Researcher: An exposed phenylalanine near the C-terminus stands out at this site on a bacterial threonyl-tRNA synthetase editing domain.

The target is: MKLLTFYCDRFAYRTEAPSLEGVAPVALDEAVEGAVVAWFHLEAGDAERLGKVTTGAIKHLKWLARKWGTRRIVLHSFAHLAETTAPPEAALAFLERAESRLVKAGYEVHRTAFGHTHRLEMAVPGPSLAKVFKSL

The starting minibinder is: GIVEELVKELRRLIDRILEKSEKNNGKLKIDKKDYKELVELMKKLAEEAKESGEFTPEVKQILILGEVIIAFFFPPDGSHTIKARDSQ

Folding the sequences together gives this model.
């Protein structure tokens, strides 16, 4: 699993169109301020270890959220960080598990529309901890 | 084709940059040589894709990823508005 994580002063997203066959259209036009924003990519083989990668991702995101003094987390599927990609069902299962566990841990969780293209805007401050890459 | 090969070359460069960042405690850092190569490959890819009409979703997304990585090199504060289109 690949994570490219930002701290954003502002992260805005608007749905453009469904990008997966059979996905019900969702309309979002939202902006989140002061958030840890995770661009995540599940790779081939991650479906078979989903519990491990989910736990590792949550640990990493909570660590960054504490560093930035925020309780806001945005989860954004971005399947362009690696050469292989897990089935969409695995990415959706990760998204739902990570959201549920983070909310239970007291985080305000937002997610972009899975299986859609978006227009994204992001403002990222200069410190290196505002942009962190991790392989799980 | 040439567009497909440029995408592969750009992917390999980005993967090297991201791998170096993991060795740097996950903090993204791009040296001047990698920056120049990245900018040149992105420019070539955009030009070839325009000329051939091959602005596929894959081409667009790899160029967006490259622009995101470049933003960490130029302004020390990193405050940029980046428009990105994702595939899922």

How do they meet?

Modeller: That residue, the target's Phe133, lies against the binder's first helix. The binder's third helix covers the target's Phe6 and Trp39, and its C-terminal strand runs beside the target's Leu120. Every structure and binding outcome here is computed, not measured. Each variant is built on the incumbent, the best design so far, and compared with it.

Researcher: The binder's strand residue Asp86 hydrogen-bonds to the target's His76 and touches its Phe78. Is predicted binding preserved, improved or reduced following D86V?

Modeller: Improved, so D86V is carried forward. Val86 rests against the target's Phe78 and Leu120 and makes a backbone hydrogen bond with its His118. A nonpolar, strand-favoring residue probably suits this patch better than a carboxylate.

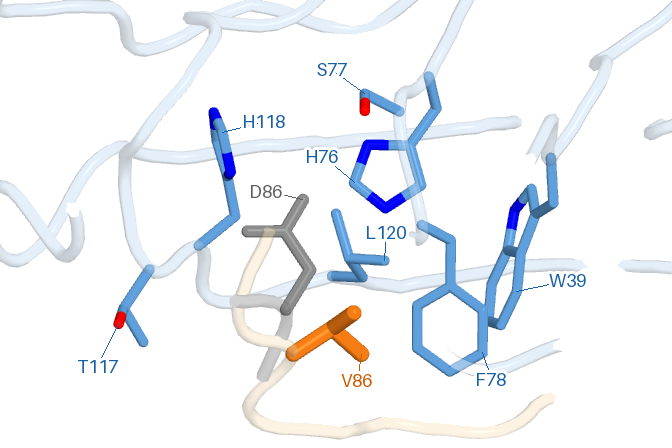
D86V near the target's His76, Phe78, His118 and Leu120, with the old side chain gray, the new one orange and target residues blue. Dashes in these pictures mark polar contacts in a single prediction; the discussion ignores those that don't recur across predictions.

Researcher: Leu18, in the binder's first helix, leans on the target's Phe133. Should the L18I variant bind worse than the incumbent?

Modeller: Yes, it is predicted to. Ile18 still touches that ring, but the binder's Leu65 and Ile82 lose the target's Phe78 and Met122. Branching next to the backbone may sit poorly in this helix.

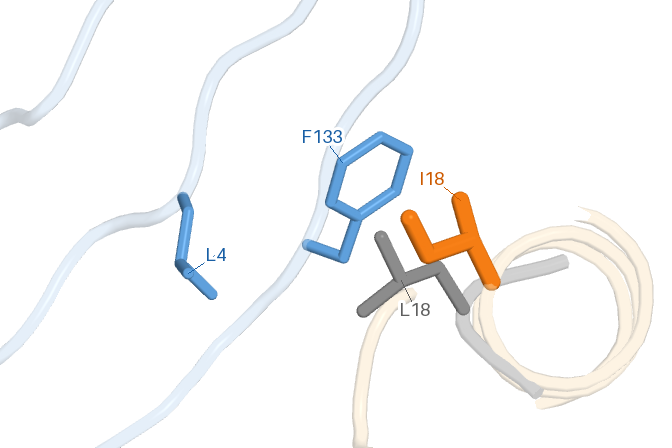
L18I beside the target's Leu4 and Phe133.

Researcher: Tell me whether L18V, at that same contact with the target's Phe133, affects binding.

Modeller: It seems to: predicted binding weakens. Val18 reaches the ring, while the binder's Glu22 trades its packing and backbone contact with the target's Ser135 for a side-chain hydrogen bond. Valine branches like isoleucine, so the cause may be shared. Leu18 stays.

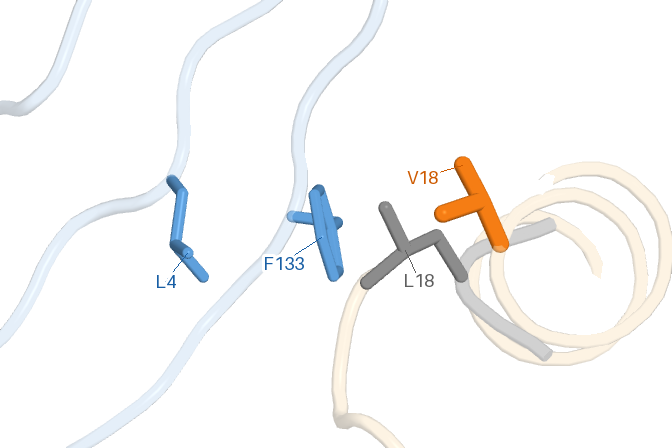
L18V beside the target's Leu4 and Phe133.

Researcher: In the binder's first helix, Arg11 hydrogen-bonds to the target's His80 backbone and touches its Ala82 and Glu83, while Glu19 has no lasting contact. Does R11E+E19H strengthen the hold?

Modeller: No, modelled binding gets weaker. Neither new residue engages the target steadily. Glutamate cannot donate arginine's hydrogen bond and brings negative charge near the target's Glu83, a plausible cause, though the pair doesn't separate the mutations.

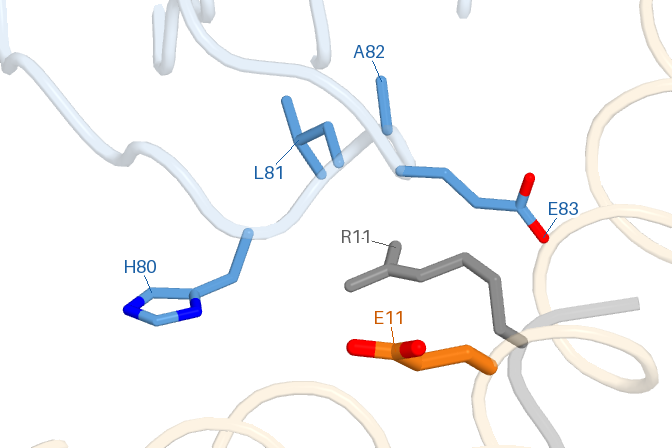
R11E by the target's His80, Leu81, Ala82 and Glu83.

Researcher: The binder's loop residue Asp77 has no steady partner on the target. Is predicted binding preserved, improved or reduced following D77A?

Modeller: Reduced. Ala77 has no partner either, yet the binder's Leu28 and Ile82 lose the target's Phe133 and Met122. No direct contact explains this; the aspartate may help shape its loop.

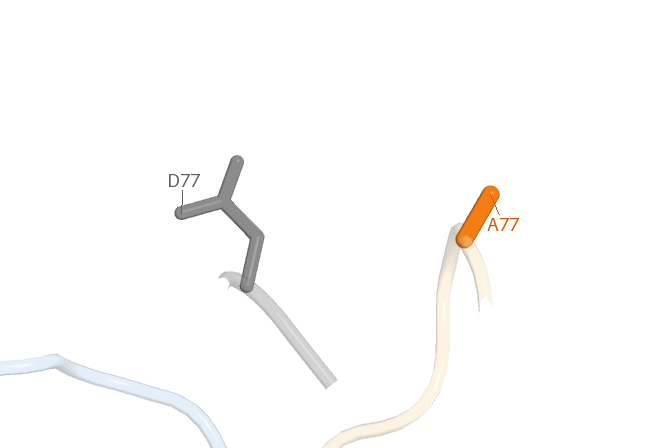
D77A, with the old binder laid onto the new pose and no target residue close enough to draw.

Researcher: Lys83, on the binder's strand, lies against the target's Glu121. Would you expect K83L to bind worse than the incumbent?

Modeller: Yes, worse in the prediction. Leu83 keeps the contact, but the binder's Phe72 and Ile82 come away from the target's Met122. A positive charge is probably the better neighbor for that glutamate.

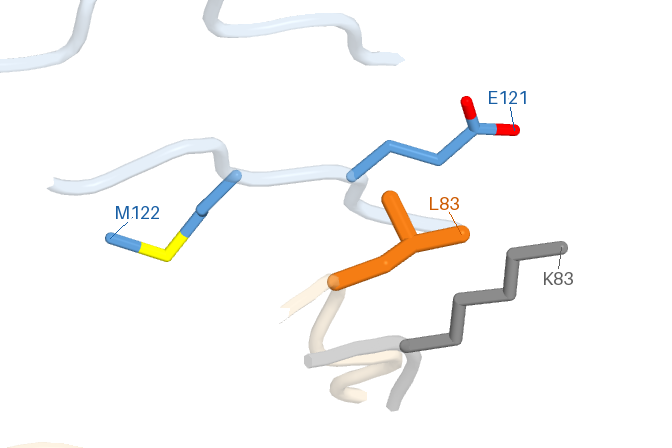
K83L by the target's Glu121 and Met122, with the old binder laid onto the new pose.

Researcher: The binder's loop residue Leu28 touches the target's Lys131 and Phe133. Tell me whether L28F affects binding.

Modeller: It seems to: predicted binding improves, and L28F joins D86V. The contacts hardly explain why. Phe28 only grazes the target's Ser128, and the binder's Gly26 loses its backbone bond to the target's Phe133, although the binder's Phe73 now reaches the target's Leu4.

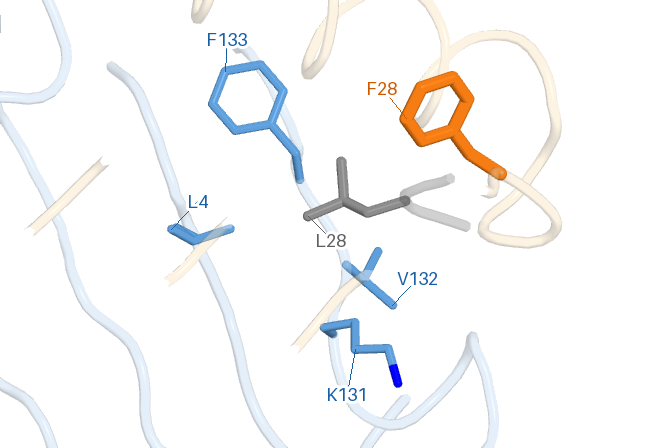
L28F near the target's Leu4, Lys131, Val132 and Phe133.

Researcher: The binder's Leu18 meets the target's Phe133. Its Phe72, in the third helix, touches the target's Phe6, Met122 and Val124 and has a backbone hydrogen bond to its Lys131. Does L18F+F72H strengthen the hold?

Modeller: Yes, it strengthens modelled binding, and both mutations enter the incumbent. Phe18 keeps the target's Phe133, while His72 lies against the target's Gly126 and hydrogen-bonds to its backbone. The binder's Gly26 regains its backbone bond too. Aromatic packing and a polar ring beside exposed backbone could each help, so neither gets sole credit.

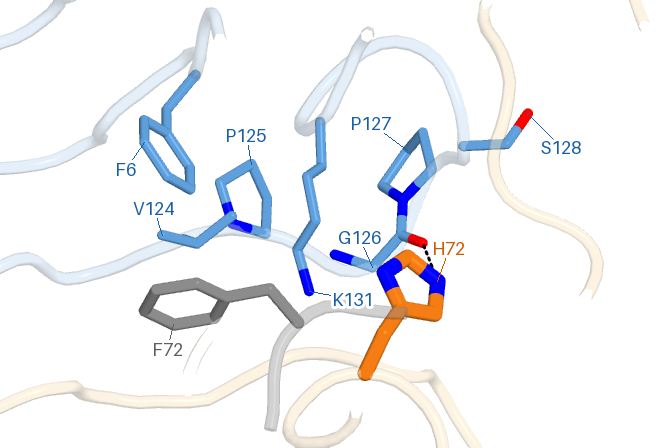
F72H among the target's Phe6, Val124, Gly126 and Lys131.

Researcher: The binder's Arg11 now hydrogen-bonds to the backbone of the target's His80 and Ala82 and touches its Glu83. Is predicted binding preserved, improved or reduced following R11Y?

Modeller: Greatly reduced. Tyr11 lies along the target's loop from His80 to Glu83 but makes neither hydrogen bond. Broad contact apparently doesn't replace that polar anchoring.

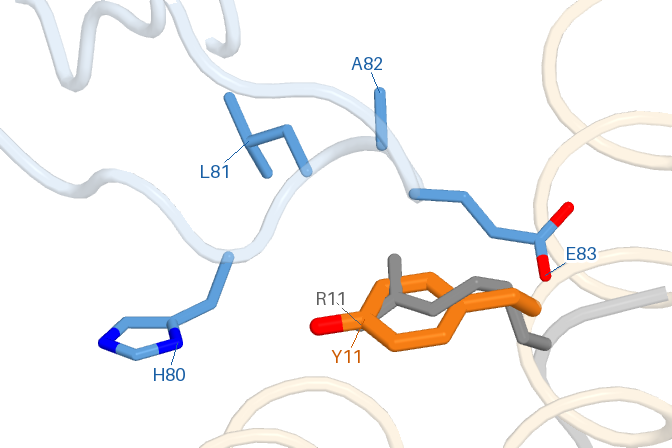
R11Y against the target's His80, Leu81, Ala82 and Glu83.

Researcher: The binder's Phe28 has settled against the target's Leu4, Lys131, Val132 and Phe133. The binder's own His80, on its strand, touches the target's Val124 and pairs with its backbone. Should F28N+H80E bind worse than the incumbent?

Modeller: Yes, far worse by prediction, and the pose shifts. Asn28 offers only a hydrogen bond to the target's Lys131 backbone, and the binder's Glu80 pairs with the target's Gly126 instead. Lost nonpolar packing or altered strand pairing could be responsible.

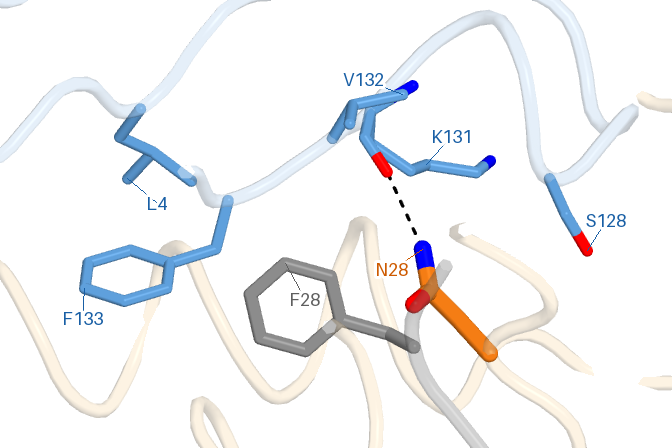
F28N near the target's Leu4, Lys131, Val132 and Phe133.

Researcher: The binder's His72 touches the target's Gly126 and bonds to its backbone. Tell me whether H72V affects binding.

Modeller: It seems to: computed binding weakens sharply. Val72 contacts the target's Phe6 and Lys131, much as phenylalanine did, and the bond to Gly126 is gone. That suggests histidine's polar reach matters, though valine is also a poor helix former.

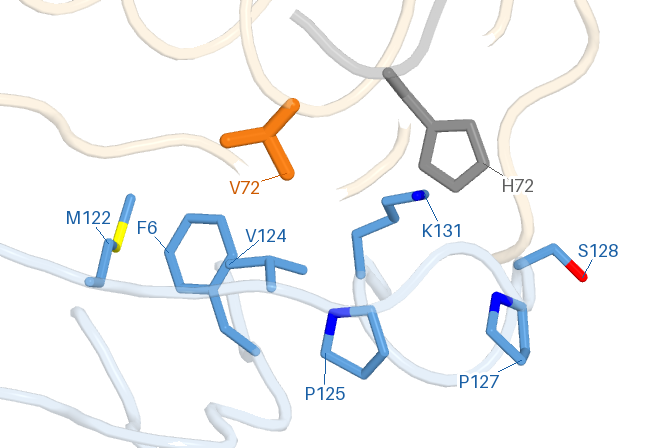
H72V among the target's Phe6, Val124 and Lys131.

Researcher: The binder's Arg11 holds the backbone of the target's His80 and Ala82, while Lys23, in the same helix, has no stable contact. Does R11Y+K23E strengthen the hold?

Modeller: No, predicted binding gets much weaker. Tyr11 again covers the loop without hydrogen bonds, and Glu23 finds no partner. R11Y alone gives a large loss, so K23E need not be to blame.

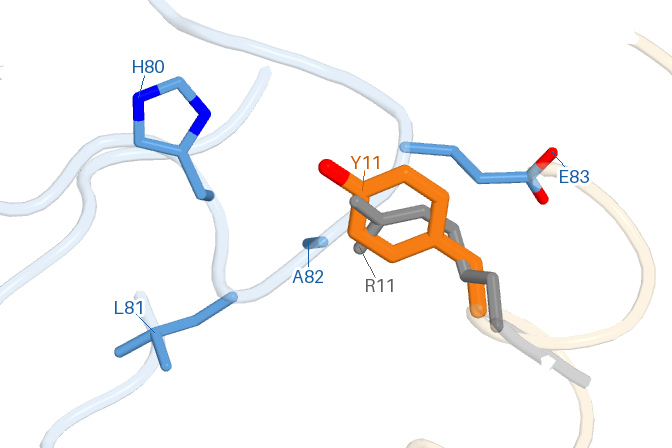
R11Y alongside the target's loop from His80 to Glu83.

Researcher: The binder's Glu22, in the first helix, touches the target's Phe133 and bonds to its Ser135 backbone. The binder's terminal Gln88 hydrogen-bonds to the target's Ser77, Ala113 and His80 and touches its Phe114 and Gly115. Is predicted binding preserved, improved or reduced following E22K+Q88A?

Modeller: Reduced, by a lot. Lys22 keeps the packing but loses the hydrogen bond, and Ala88 makes only backbone bonds, with the target's Gly115 and His116. Both positions give up polar side-chain contacts, so either could account for it.

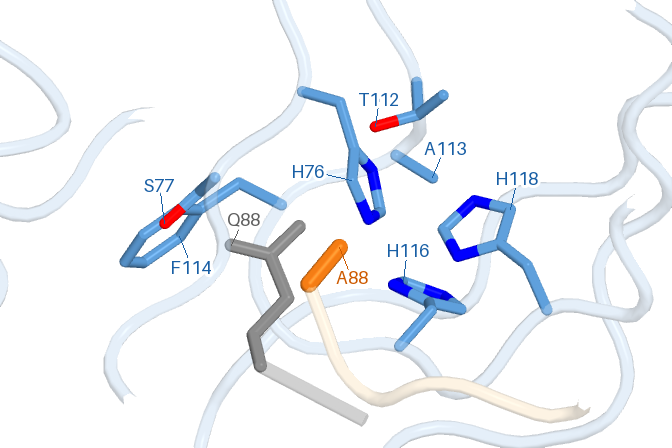
Q88A near the target's Ser77, Ala113, Phe114 and His116.

Researcher: The binder's loop residue Gly78 just brushes the target's Val124, Pro125 and Gly126. Would you expect G78E to bind worse than the incumbent?

Modeller: Yes, the prediction is far worse. Glu78 meets the target's Pro127, while the binder's Ser79 loses the target's Pro125. The loop may need glycine's small size or backbone freedom to fit.

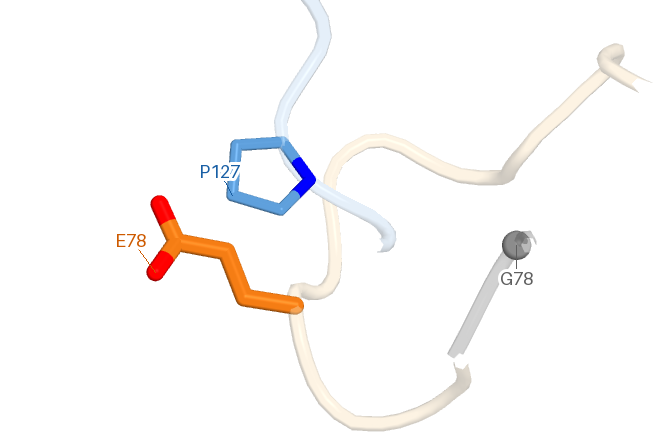
G78E beside the target's Pro127, with the old binder laid onto the new pose.

Researcher: The binder's Phe28 covers the target's Leu4 and Lys131 through Phe133. Tell me whether the reversion F28L affects binding.

Modeller: It doesn't appear to in the prediction, so the incumbent keeps Phe28. Leu28 touches the target's Lys131 and pairs with its backbone, and the binder's His80 also bonds to that lysine. Phenylalanine's earlier advantage seems to depend on the surrounding sequence.

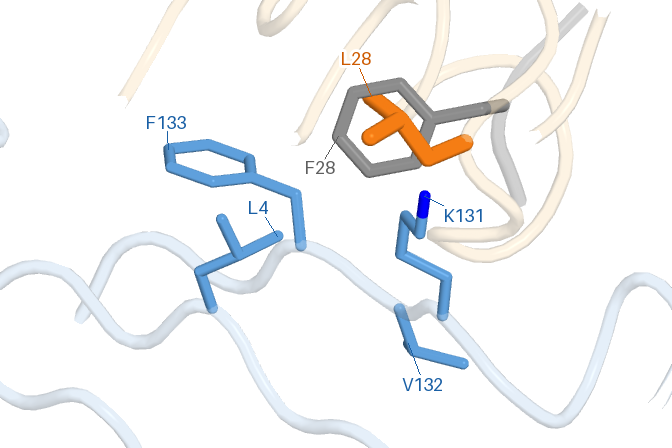
F28L near the target's Leu4, Lys131, Val132 and Phe133.

Researcher: Take both the binder's Arg11, bonded to the target's His80 and Ala82 backbone, and its Phe28, lying by the target's Phe133. Does R11Y+F28L strengthen the hold?

Modeller: No, modelled binding stays roughly where it was, and the incumbent stands. Leu28 again pairs with the target's Lys131, but here Tyr11 does hydrogen-bond to the target's His80 backbone. That bond may be why tyrosine is tolerated this time, though how the reversion permits it is unclear.

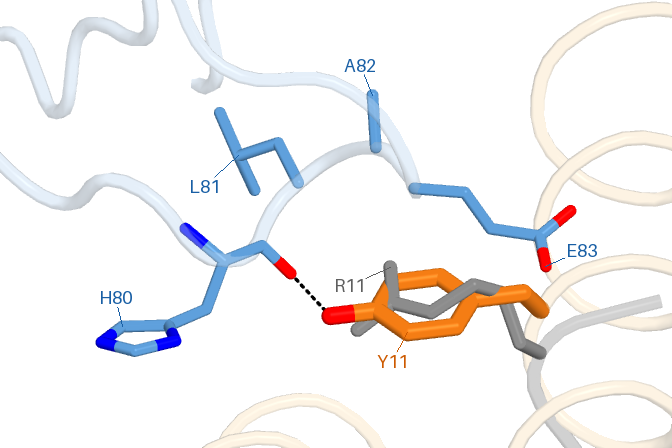
R11Y next to the target's His80, Leu81, Ala82 and Glu83.

Researcher: What about R11M alone, replacing the binder arginine that bonds to that same target loop? Is predicted binding preserved, improved or reduced?

Modeller: Strongly reduced. Met11 touches only the target's Leu81. It has much of arginine's length but no hydrogen-bond donor in its side chain, so reach alone seems insufficient.

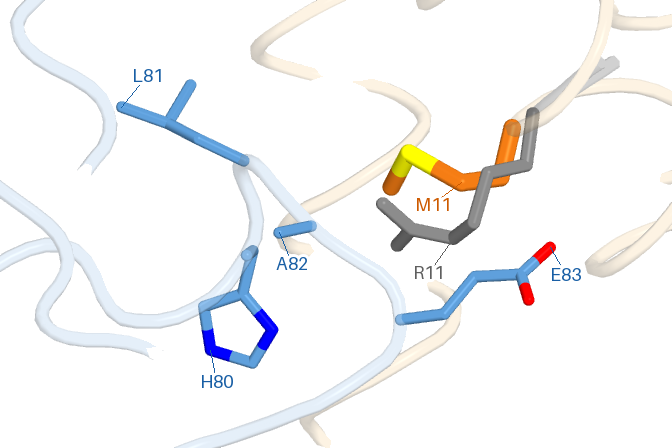
R11M by the target's His80, Leu81, Ala82 and Glu83.

Researcher: R11S puts a small hydroxyl side chain where the binder's arginine meets the target's His80, Ala82 and Glu83. Should it bind worse than the incumbent?

Modeller: Yes, it is expected to bind far worse. The binder cannot be placed reliably, so there are no contacts to interpret. Serine can donate a hydrogen bond but is presumably too short.

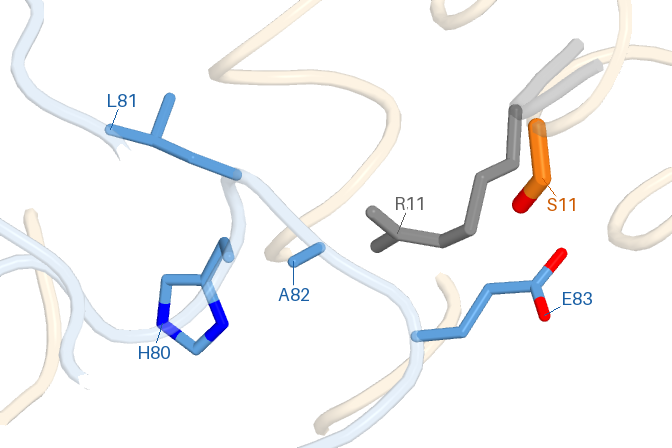
R11S with the target's His80, Leu81, Ala82 and Glu83.

Researcher: Tell me whether R11A, which trims that same loop-binding arginine to a methyl group, affects binding.

Modeller: It seems to: predicted binding weakens greatly, and the binder's placement is again uncertain. Alanine suits a helix, so the likelier cause is the missing anchor to the target.

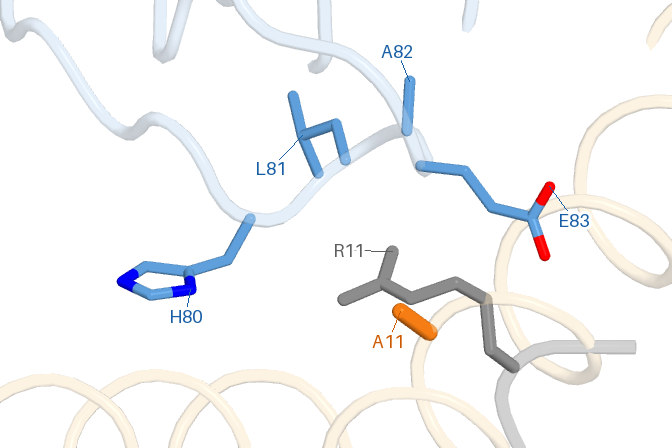
R11A with the target's loop from His80 to Glu83.

Researcher: Which design comes out best?

Modeller: The one carrying L18F+L28F+F72H+D86V. It is predicted to bind far better than the start, with a confidently modelled interface.

Its sequence is: GIVEELVKELRRLIDRIFEKSEKNNGKFKIDKKDYKELVELMKKLAEEAKESGEFTPEVKQILILGEVIIAHFFPPDGSHTIKARVSQ

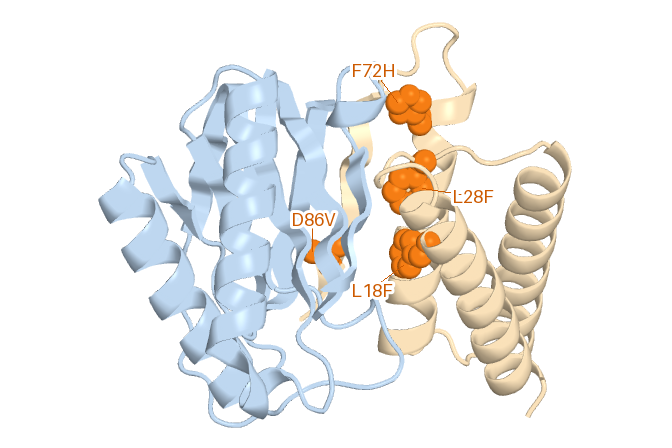
The whole final complex, with the target pale blue, the binder pale orange and the side chains that differ from the start as orange spheres.

Researcher: What does this target want from a binder?

Modeller: The predictions favor a long hydrogen-bond donor at binder position 11, facing the backbone of the target's His80 and Ala82. Arginine is the dependable choice, and tyrosine holds up only alongside Leu28. They also favor a binder strand paired with the target's backbone from His118 to Val124, with nonpolar Val86 against the target's Phe78 and Leu120, and positive Lys83 beside its Glu121.

Around the target's Phe133, they favor phenylalanine or leucine at binder positions 18 and 28. The binder's His72 suits the backbone at the target's Gly126, and the nearby binder loop does best keeping Asp77 and Gly78. The binder's Glu22, His80 and Gln88 are worth retaining, though they are only changed as parts of pairs.

The predictions argue against short or purely nonpolar side chains at binder position 11, isoleucine or valine at 18, valine at 72, glutamate at 78 and leucine at 83.